# Reading an antibody interface on a cold-shock protein

An aspartate sits in a loop just beyond a short helix, with side chains from both antibody chains gathered around its negative charge. It belongs to our target, a cold-shock protein from Alphaproteobacteria, and the binder is an antibody Fv.

Target sequence: MAMGTVKWFNPTKGYGFIKPDDGGPDVFVHISAVEKAGHDNLAEGARISYEPKSGRSGKVSAEDLRIE

Starting binder: VH: EVQLLESGGGLVQPGGSLRLSCAASGFTVSDFSLSWVRQAPGKGLEWVSSIFRYTGIIYYADSVKGRFTISRDNSKNTLYLQMNSLRAEDTAVYYCARLEALEGDTILDQPVWGQGTTVTVSS VL: QAVLTQPASLSASPGASASLTCTLRSGINVSYYSIYWYQQKPGSPPQYLLRYYSDSNKQQGSGVPSRFSGSKDASANAGILLISGLQSEDEADYYCMIPHDKSKVFGGGTKLTVL

A model of the two together, with the target as the first chain:
Amino acid sequence: MAMGTVKWFNPTKGYGFIKPDDGGPDVFVHISAVEKAGHDNLAEGARISYEPKSGRSGKVSAEDLRIE
Amino acid sequence: EVQLLESGGGLVQPGGSLRLSCAASGFTVSDFSLSWVRQAPGKGLEWVSSIFRYTGIIYYADSVKGRFTISRDNSKNTLYLQMNSLRAEDTAVYYCARLEALEGDTILDQPVWGQGTTVTVSS
Amino acid sequence: QAVLTQPASLSASPGASASLTCTLRSGINVSYYSIYWYQQKPGSPPQYLLRYYSDSNKQQGSGVPSRFSGSKDASANAGILLISGLQSEDEADYYCMIPHDKSKVFGGGTKLTVL
Repeated sequence: MAMGTVKWFNPTKGYGFIKPDDGGPDVFVHISAVEKAGHDNLAEGARISYEPKSGRSGKVSAEDLRIE
Repeated sequence: EVQLLESGGGLVQPGGSLRLSCAASGFTVSDFSLSWVRQAPGKGLEWVSSIFRYTGIIYYADSVKGRFTISRDNSKNTLYLQMNSLRAEDTAVYYCARLEALEGDTILDQPVWGQGTTVTVSS
Repeated sequence: QAVLTQPASLSASPGASASLTCTLRSGINVSYYSIYWYQQKPGSPPQYLLRYYSDSNKQQGSGVPSRFSGSKDASANAGILLISGLQSEDEADYYCMIPHDKSKVFGGGTKLTVL
């Protein structure tokens, strides 16, 4: 479980990025993960916990989101 | 202009069923997460159910789980609430709503409420 | 324990200011939530007023006068709706809401009386 801050989220395009607390690369977040957490959007600057997951391309995305 | 218009309310006996409709105009129902919210006479607002725009994931309040079903029909641009096994405590005005704003969006993407439809559950 | 707590009533004079609080339950940090505010007049549906996350991340509802504003009091774990220059038409019920735990959670509402 990682912590970060929402860098930006575009609800029309359906994705955004989280800036990790540990200083690593920005983490991709898709609207499907946001909806599974019960939200329509993520506010820029919001504090969020997530499970980093590696995809087929090796890209890391945020899953299992929770607003703390 | 963005509008939500509820219909289908009425008087029903305990154990009965009703289907509420919410006709949307000015936007496409599948482009927004939509909710049902109810208000018992003299009481506050109580969230009932939501359906999310991308995944179609549905959540219900514990008080209605197993009895109520939210759905949408994109061809009719309409949201529904099927209410079964109705109880006296389900008596309320039922609102259809887009409850959350999209970040940085236009007036068309802001929260909007319908006018409500009244459900009375009484013997 | 209610997730959101609002005082049941509040009175203020015309031209004064009213500060309506929406307190989050212990263990839910107000700094991490957008607080939505809705106004409801008797016999009418609720209407959207504004959303407040931070001074740099907020939204005024369309047509909502600038005398309505949102803020947070972190020490009280509360969202605040401030209404300045109160007018008689501001007499209404006011609800806060947060999306929490896969729900849309409403406060109990505050009846504002303008005397």

Numbering runs sequentially along each chain rather than following an antibody scheme, and that target aspartate is Asp40. Binder residues are labelled VH or VL, and unlabelled residues belong to the target. Every structure and effect described here is computed, not measured. Each candidate is compared with the template, the best design so far.

## 1. VH T55Y, E100Y and D105Y

Q: VH Thr55 rests against Ser32 and hydrogen-bonds to Glu35, VH Glu100 lies beside Asp40, and VH Asp105 has no steady target contact. Do T55Y, E100Y and D105Y make a weaker or stronger partner?

A: Far weaker, the prediction suggests. The binder no longer settles into a reliable position, so there are no new contacts to interpret. Three bulky rings may crowd the site, but none can be singled out.

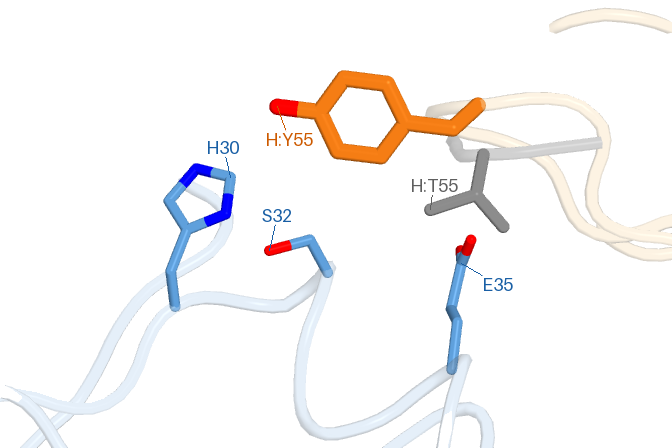
VH T55Y, with the old side chain in gray, the new one in orange, and target His30, Ser32 and Glu35 in blue. Each close-up shows one of several predicted models, with close polar atoms joined by dashes; some don't hold up in repeat predictions, and the text doesn't count them.

## 2. VH Y54W with VL Y33D and S34T

Q: VH Tyr54 touches Ile31 and bonds through its backbone to Glu35, VL Tyr33 leans on Ile67, and VL Ser34 grazes Ala43. Could Y54W, Y33D and S34T weaken the interaction?

A: Unlikely; predicted binding stays similar. VH Trp54 keeps the old contacts and adds Lys13, Gly14 and His30, while VL Asp33 lets go of Ile67 and VL Thr34 changes little. A gain and a loss may be cancelling.

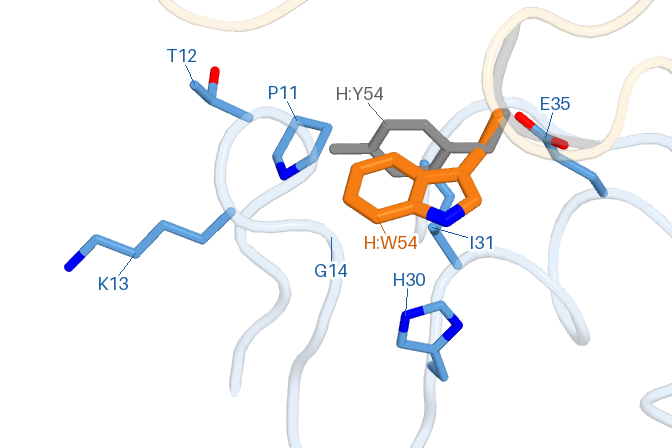
VH Y54W among target Lys13, Gly14, His30, Ile31 and Glu35.

## 3. VL P99S

Q: VL Pro99, in CDR-L3, sits against His39. Would you expect P99S to destabilise the complex?

A: No, modelled stability is about the same. The serine only brushes Gly38 and His39, which suggests that the proline's closer contact contributes little.

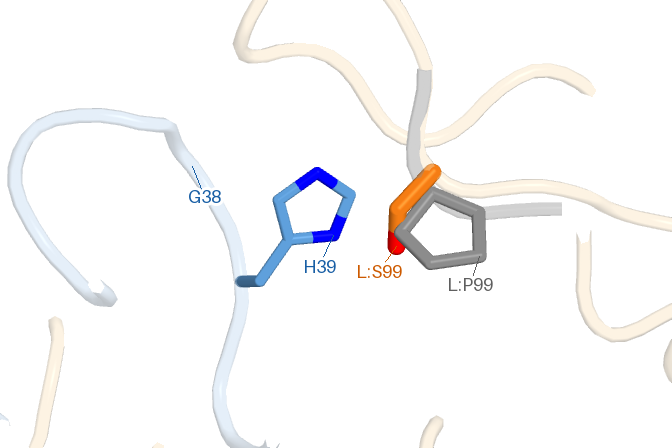
VL P99S beside target Gly38 and His39.

## 4. VL S34E

Q: VL Ser34, in CDR-L1, just reaches Ala43. Is the S34E version a better binder than the template?

A: Yes, it is predicted to be better, and it becomes the template. The longer glutamate hydrogen-bonds to Asn41, plausibly spanning a gap that serine cannot. Elsewhere, VH Glu100 eases off Asp40, and VL Tyr53 loses its packing against Ala46.

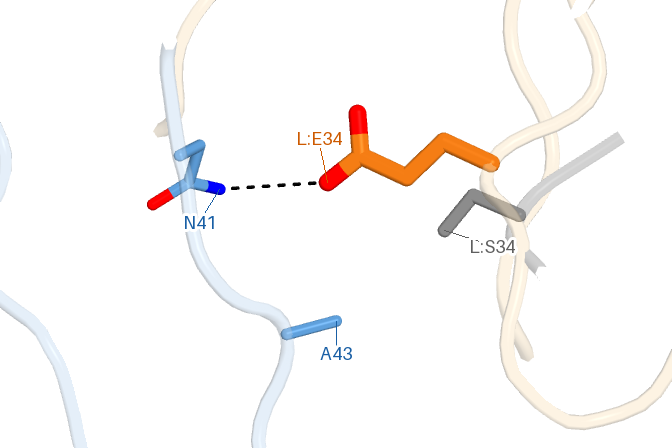
VL S34E with target Asn41 and Ala43.

## 5. VH E100I with VL N57R

Q: VH Glu100, in CDR-H3, holds a negative charge near Asp40, and VL Asn57, in CDR-L2, now skims Ala43. Do E100I and N57R compromise binding?

A: No, they are a predicted improvement, and both carry forward. VH Ile100 packs against Asp40, and VL Arg57 against Ala43. VL Asn29 gains a backbone-to-backbone hydrogen bond with Glu68, and VL Tyr33 bonds to the Ile67 backbone. Meanwhile, VH Arg53 loses a salt bridge to Asp40, and VL Glu34 loses its bond to Asn41.

Relief of charge repulsion and added packing are both plausible causes, and this pairing cannot separate them.

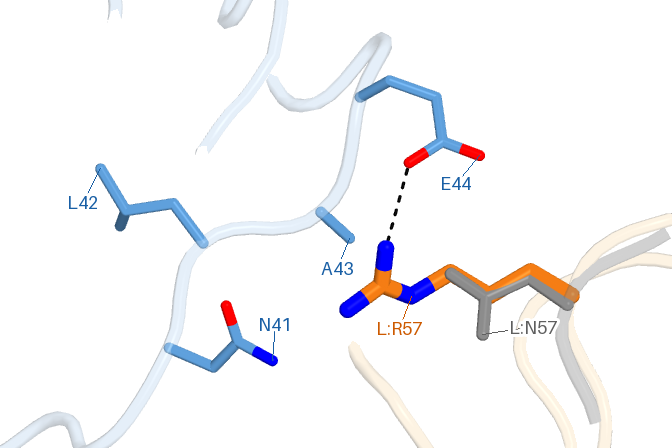
VL N57R along target Asn41, Leu42, Ala43 and Glu44.

## 6. VH L102T with VL R57N

Q: VH Leu102 contacts Pro11 and Asp40, while VL Arg57 covers Ala43. Is binding gained or reduced with L102T and R57N?

A: Reduced, in the prediction. VH Thr102 has no steady contact, and VL Asn57 only grazes Ala43 and Glu44. CDR-L1 also loses contacts with Ala46, Ile67 and Glu68. The shorter side chains probably give up more packing than small gains elsewhere restore.

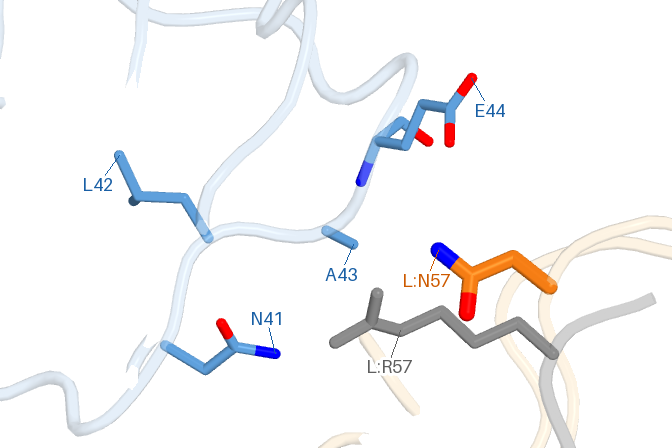
VL R57N near target Ala43 and Glu44.

## 7. VH F52K and Y59D with VL K102M

Q: VH Phe52 lies across Glu35, Gly38, His39 and Asp40. VH Tyr59 bonds to the Lys36 backbone, and VL Lys102 touches Gly38. Is the variant with F52K, Y59D and K102M a weaker or stronger partner?

A: Much weaker, as modelled. VH Lys52 forms a salt bridge with Asp40 but keeps only Glu35 as a packing partner. VH Asp59 disengages, VL Met102 still touches Gly38, and CDR-L1 loses contacts with Ile67 and Glu68. Losing the broad phenylalanine ring is a plausible cause, though it is not tested alone.

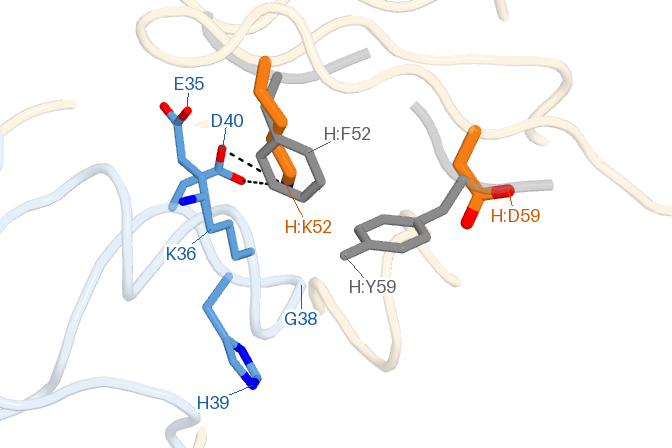
VH F52K and Y59D facing target Glu35, Lys36, Gly38, His39 and Asp40.

## 8. VH I100L with VL R57N and K104R

Q: VH Ile100 presses on Asp40, VL Arg57 meets Ala43, and VL Lys104 forms a salt bridge with Asp40. Could I100L, R57N and K104R weaken the interaction?

A: Yes, it is expected to weaken sharply. VL Arg104 keeps the salt bridge and adds a bond to the Gly38 backbone, but VH Leu100 and VL Asn57 make only glancing contact. CDR-L1 loses contacts with Ala46 and Glu68. Looser packing may outweigh the extra bond, although the contacts do not fully explain so large a drop.

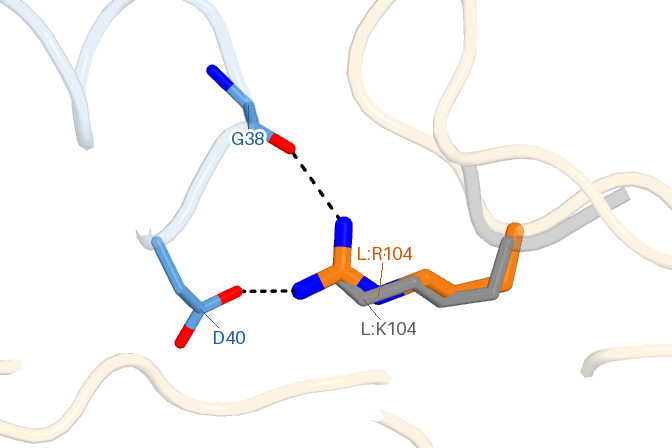
VL K104R with target Gly38 and Asp40.

## 9. VH I57V and I100L

Q: VH Ile57 rests on Lys36, and VH Ile100 on Asp40. Would you expect I57V and I100L to destabilise the complex?

A: No, computed stability hardly changes. VH Val57 shifts to Glu35, and this time VH Leu100 stays against Asp40. Both positions seem to accept a similar aliphatic side chain, so the leucine alone is unlikely to explain candidate 8.

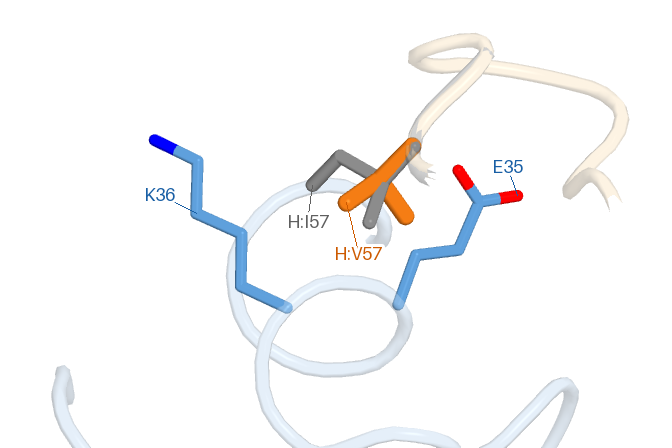
VH I57V beside target Glu35 and Lys36.

## 10. VL Y32D

Q: VL Tyr32, in CDR-L1, spreads over Ala46, Arg47 and Glu68. Is the Y32D version a better binder than the template?

A: No, it is predicted to be poorer. The aspartate merely brushes Arg47, Ile67 and Glu68. VL Asn29 loses its Glu68 bond, and VL Tyr33 its packing on Ile67. Aspartate could in principle pair with Arg47, but it offers much less surface than the ring and may be repelled by Glu68.

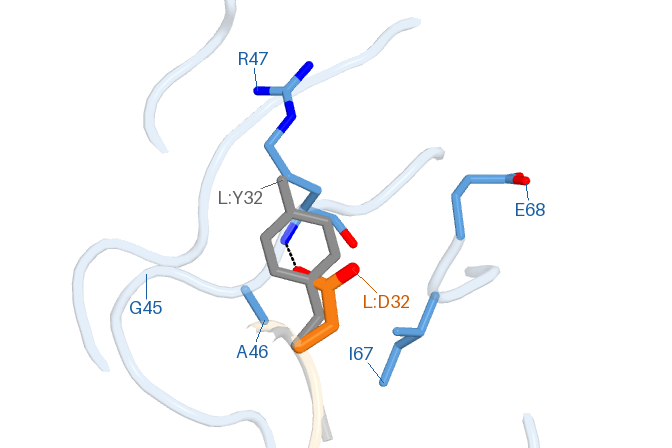
VL Y32D near target Ala46, Arg47, Ile67 and Glu68.

## 11. VL Y33D

Q: VL Tyr33 lies against Ile67 and hydrogen-bonds to its backbone. Does Y33D compromise binding?

A: Yes, predicted binding falls steeply. The aspartate finds no steady partner, and the bond from VL Asn29 to Glu68 disappears. A short, charged side chain is probably a poor match for hydrophobic Ile67.

Candidate 2 carries the same mutation at no net cost. Its other mutations may compensate, or there may be less to lose, since VL Tyr33 lacks the backbone bond in that earlier template.

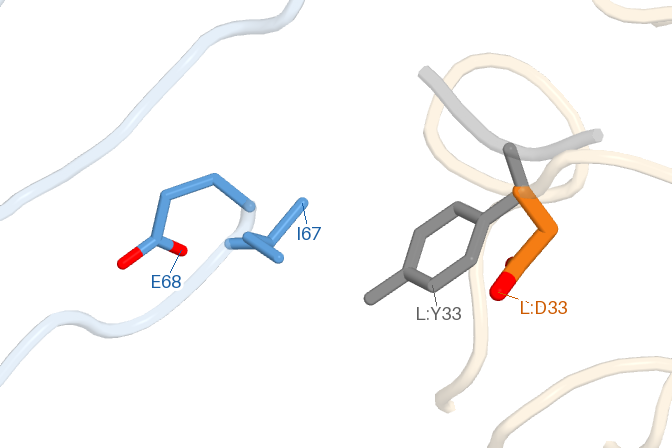
VL Y33D beside target Ile67 and Glu68.

## 12. VH Y59N

Q: VH Tyr59, in CDR-H2, hydrogen-bonds to the Lys36 backbone. Is binding gained or reduced with Y59N?

A: Neither; modelled binding is about the same. The asparagine makes no lasting contact, so the bond appears dispensable, perhaps because water can replace it. This points further toward VH F52K as the trouble in candidate 7.

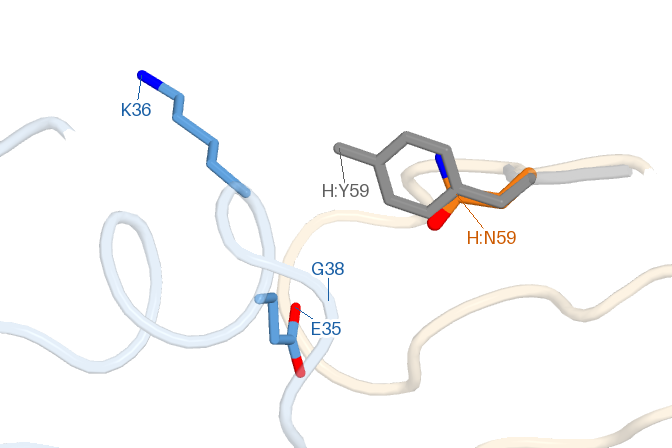
VH Y59N with target Glu35, Lys36 and Gly38.

## 13. VH P111V with VL R57N and K102R

Q: VH Pro111 has no steady target contact, VL Arg57 sits on Ala43, and VL Lys102 touches Gly38. Do P111V, R57N and K102R make a weaker or stronger partner?

A: Weaker, by prediction. VL Arg102 adds a bond to the Lys36 backbone, and VH Val111 stays unengaged. VL Asn57 only skims the target, VL Tyr53 trades its Glu44 backbone bond for packing, and CDR-L1 loses contacts with Ala46 and Glu68.

All three candidates carrying VL R57N fare worse and lose the bond between VL Asn29 and Glu68. That suggests the arginine matters, although it is never changed alone.

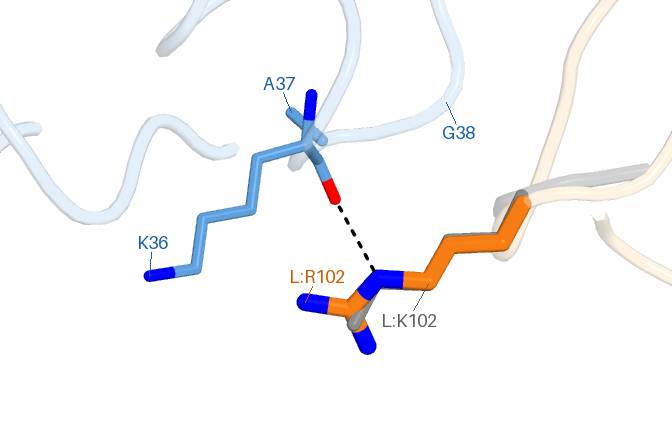
VL K102R near target Lys36, Ala37 and Gly38.

## 14. VL Y32D and Y53K

Q: VL Tyr32 covers Ala46, Arg47 and Glu68. VL Tyr53 lies along Ala43 and Glu44, bonding to the backbones of Glu44 and Ala46. Could Y32D and Y53K weaken the interaction?

A: Yes, a large loss is predicted. VL Asp32 touches only Ile67 and VL Lys53 only Ala43, while VL Asn29 and VL Tyr33 lose their holds on Glu68 and Ile67. The drop exceeds that of VL Y32D alone, suggesting that flexible lysine cannot replace the ring and hydroxyl of VL Tyr53.

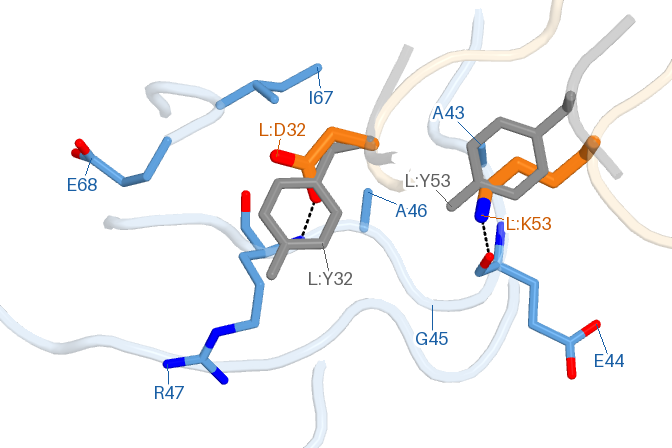
VL Y32D and Y53K facing target Ala43, Glu44, Ala46, Arg47, Ile67 and Glu68.

## 15. VH T55S and Y59D with VL Y33H

Q: VH Thr55 touches Ser32 and bonds to Glu35, VH Tyr59 bonds to the Lys36 backbone, and VL Tyr33 both packs and bonds with Ile67. Would you expect T55S, Y59D and Y33H to destabilise the complex?

A: No, the complex is predicted to be more stable, and this becomes the template. VH Ser55 sheds its packing but keeps both hydrogen bonds to Glu35. VL His33 keeps a ring against Ile67, without the backbone bond. VH Asp59 grazes Gly38, while VL Lys102 loses its packing there. These changes are mostly losses, so the contacts do not explain the gain, and no single mutation earns the credit.

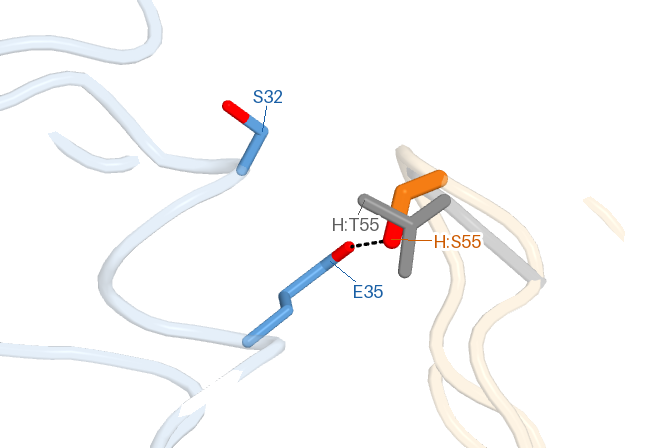
VH T55S beside target Ser32 and Glu35.

## What this target wants

Candidate 15 is the best design overall, with far better predicted binding than the start. It carries VH T55S, Y59D and E100I, plus VL Y33H, S34E and N57R.

Final binder: VH: EVQLLESGGGLVQPGGSLRLSCAASGFTVSDFSLSWVRQAPGKGLEWVSSIFRYSGIIDYADSVKGRFTISRDNSKNTLYLQMNSLRAEDTAVYYCARLIALEGDTILDQPVWGQGTTVTVSS VL: QAVLTQPASLSASPGASASLTCTLRSGINVSYHEIYWYQQKPGSPPQYLLRYYSDSRKQQGSGVPSRFSGSKDASANAGILLISGLQSEDEADYYCMIPHDKSKVFGGGTKLTVL

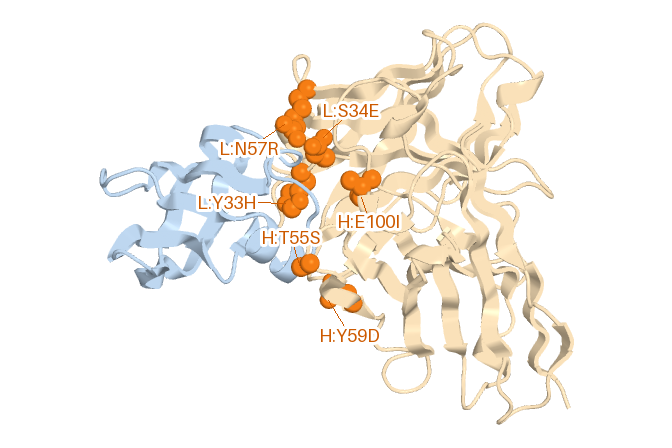
The final complex, with the target in pale blue, the binder in pale orange, and side chains that differ from the start as orange spheres.

Around Asp40, the predictions favor hydrophobic packing from aromatic VH Phe52, isoleucine or leucine at VH 100, and VH Leu102. VH Ser33 supplies a hydrogen bond and VL Lys104 a salt bridge. On the helix, they favor a small hydroxyl side chain at VH 55 for Glu35, next to an aromatic at VH 54.

From Ala43 to Arg47, and at the target's C-terminus, they favor tyrosines at VL 32 and VL 53, a tyrosine or histidine ring at VL 33, glutamate at VL 34 and probably arginine at VL 57. VH 57, VH 59 and VL 99 look more tolerant.

The predictions argue against replacing the VL contact rings with charged side chains. With less certainty, since these mutations come in groups, they also disfavor lysine at VH 52, bulk at VH 55, an acid at VH 100 and a short polar residue at VH 102.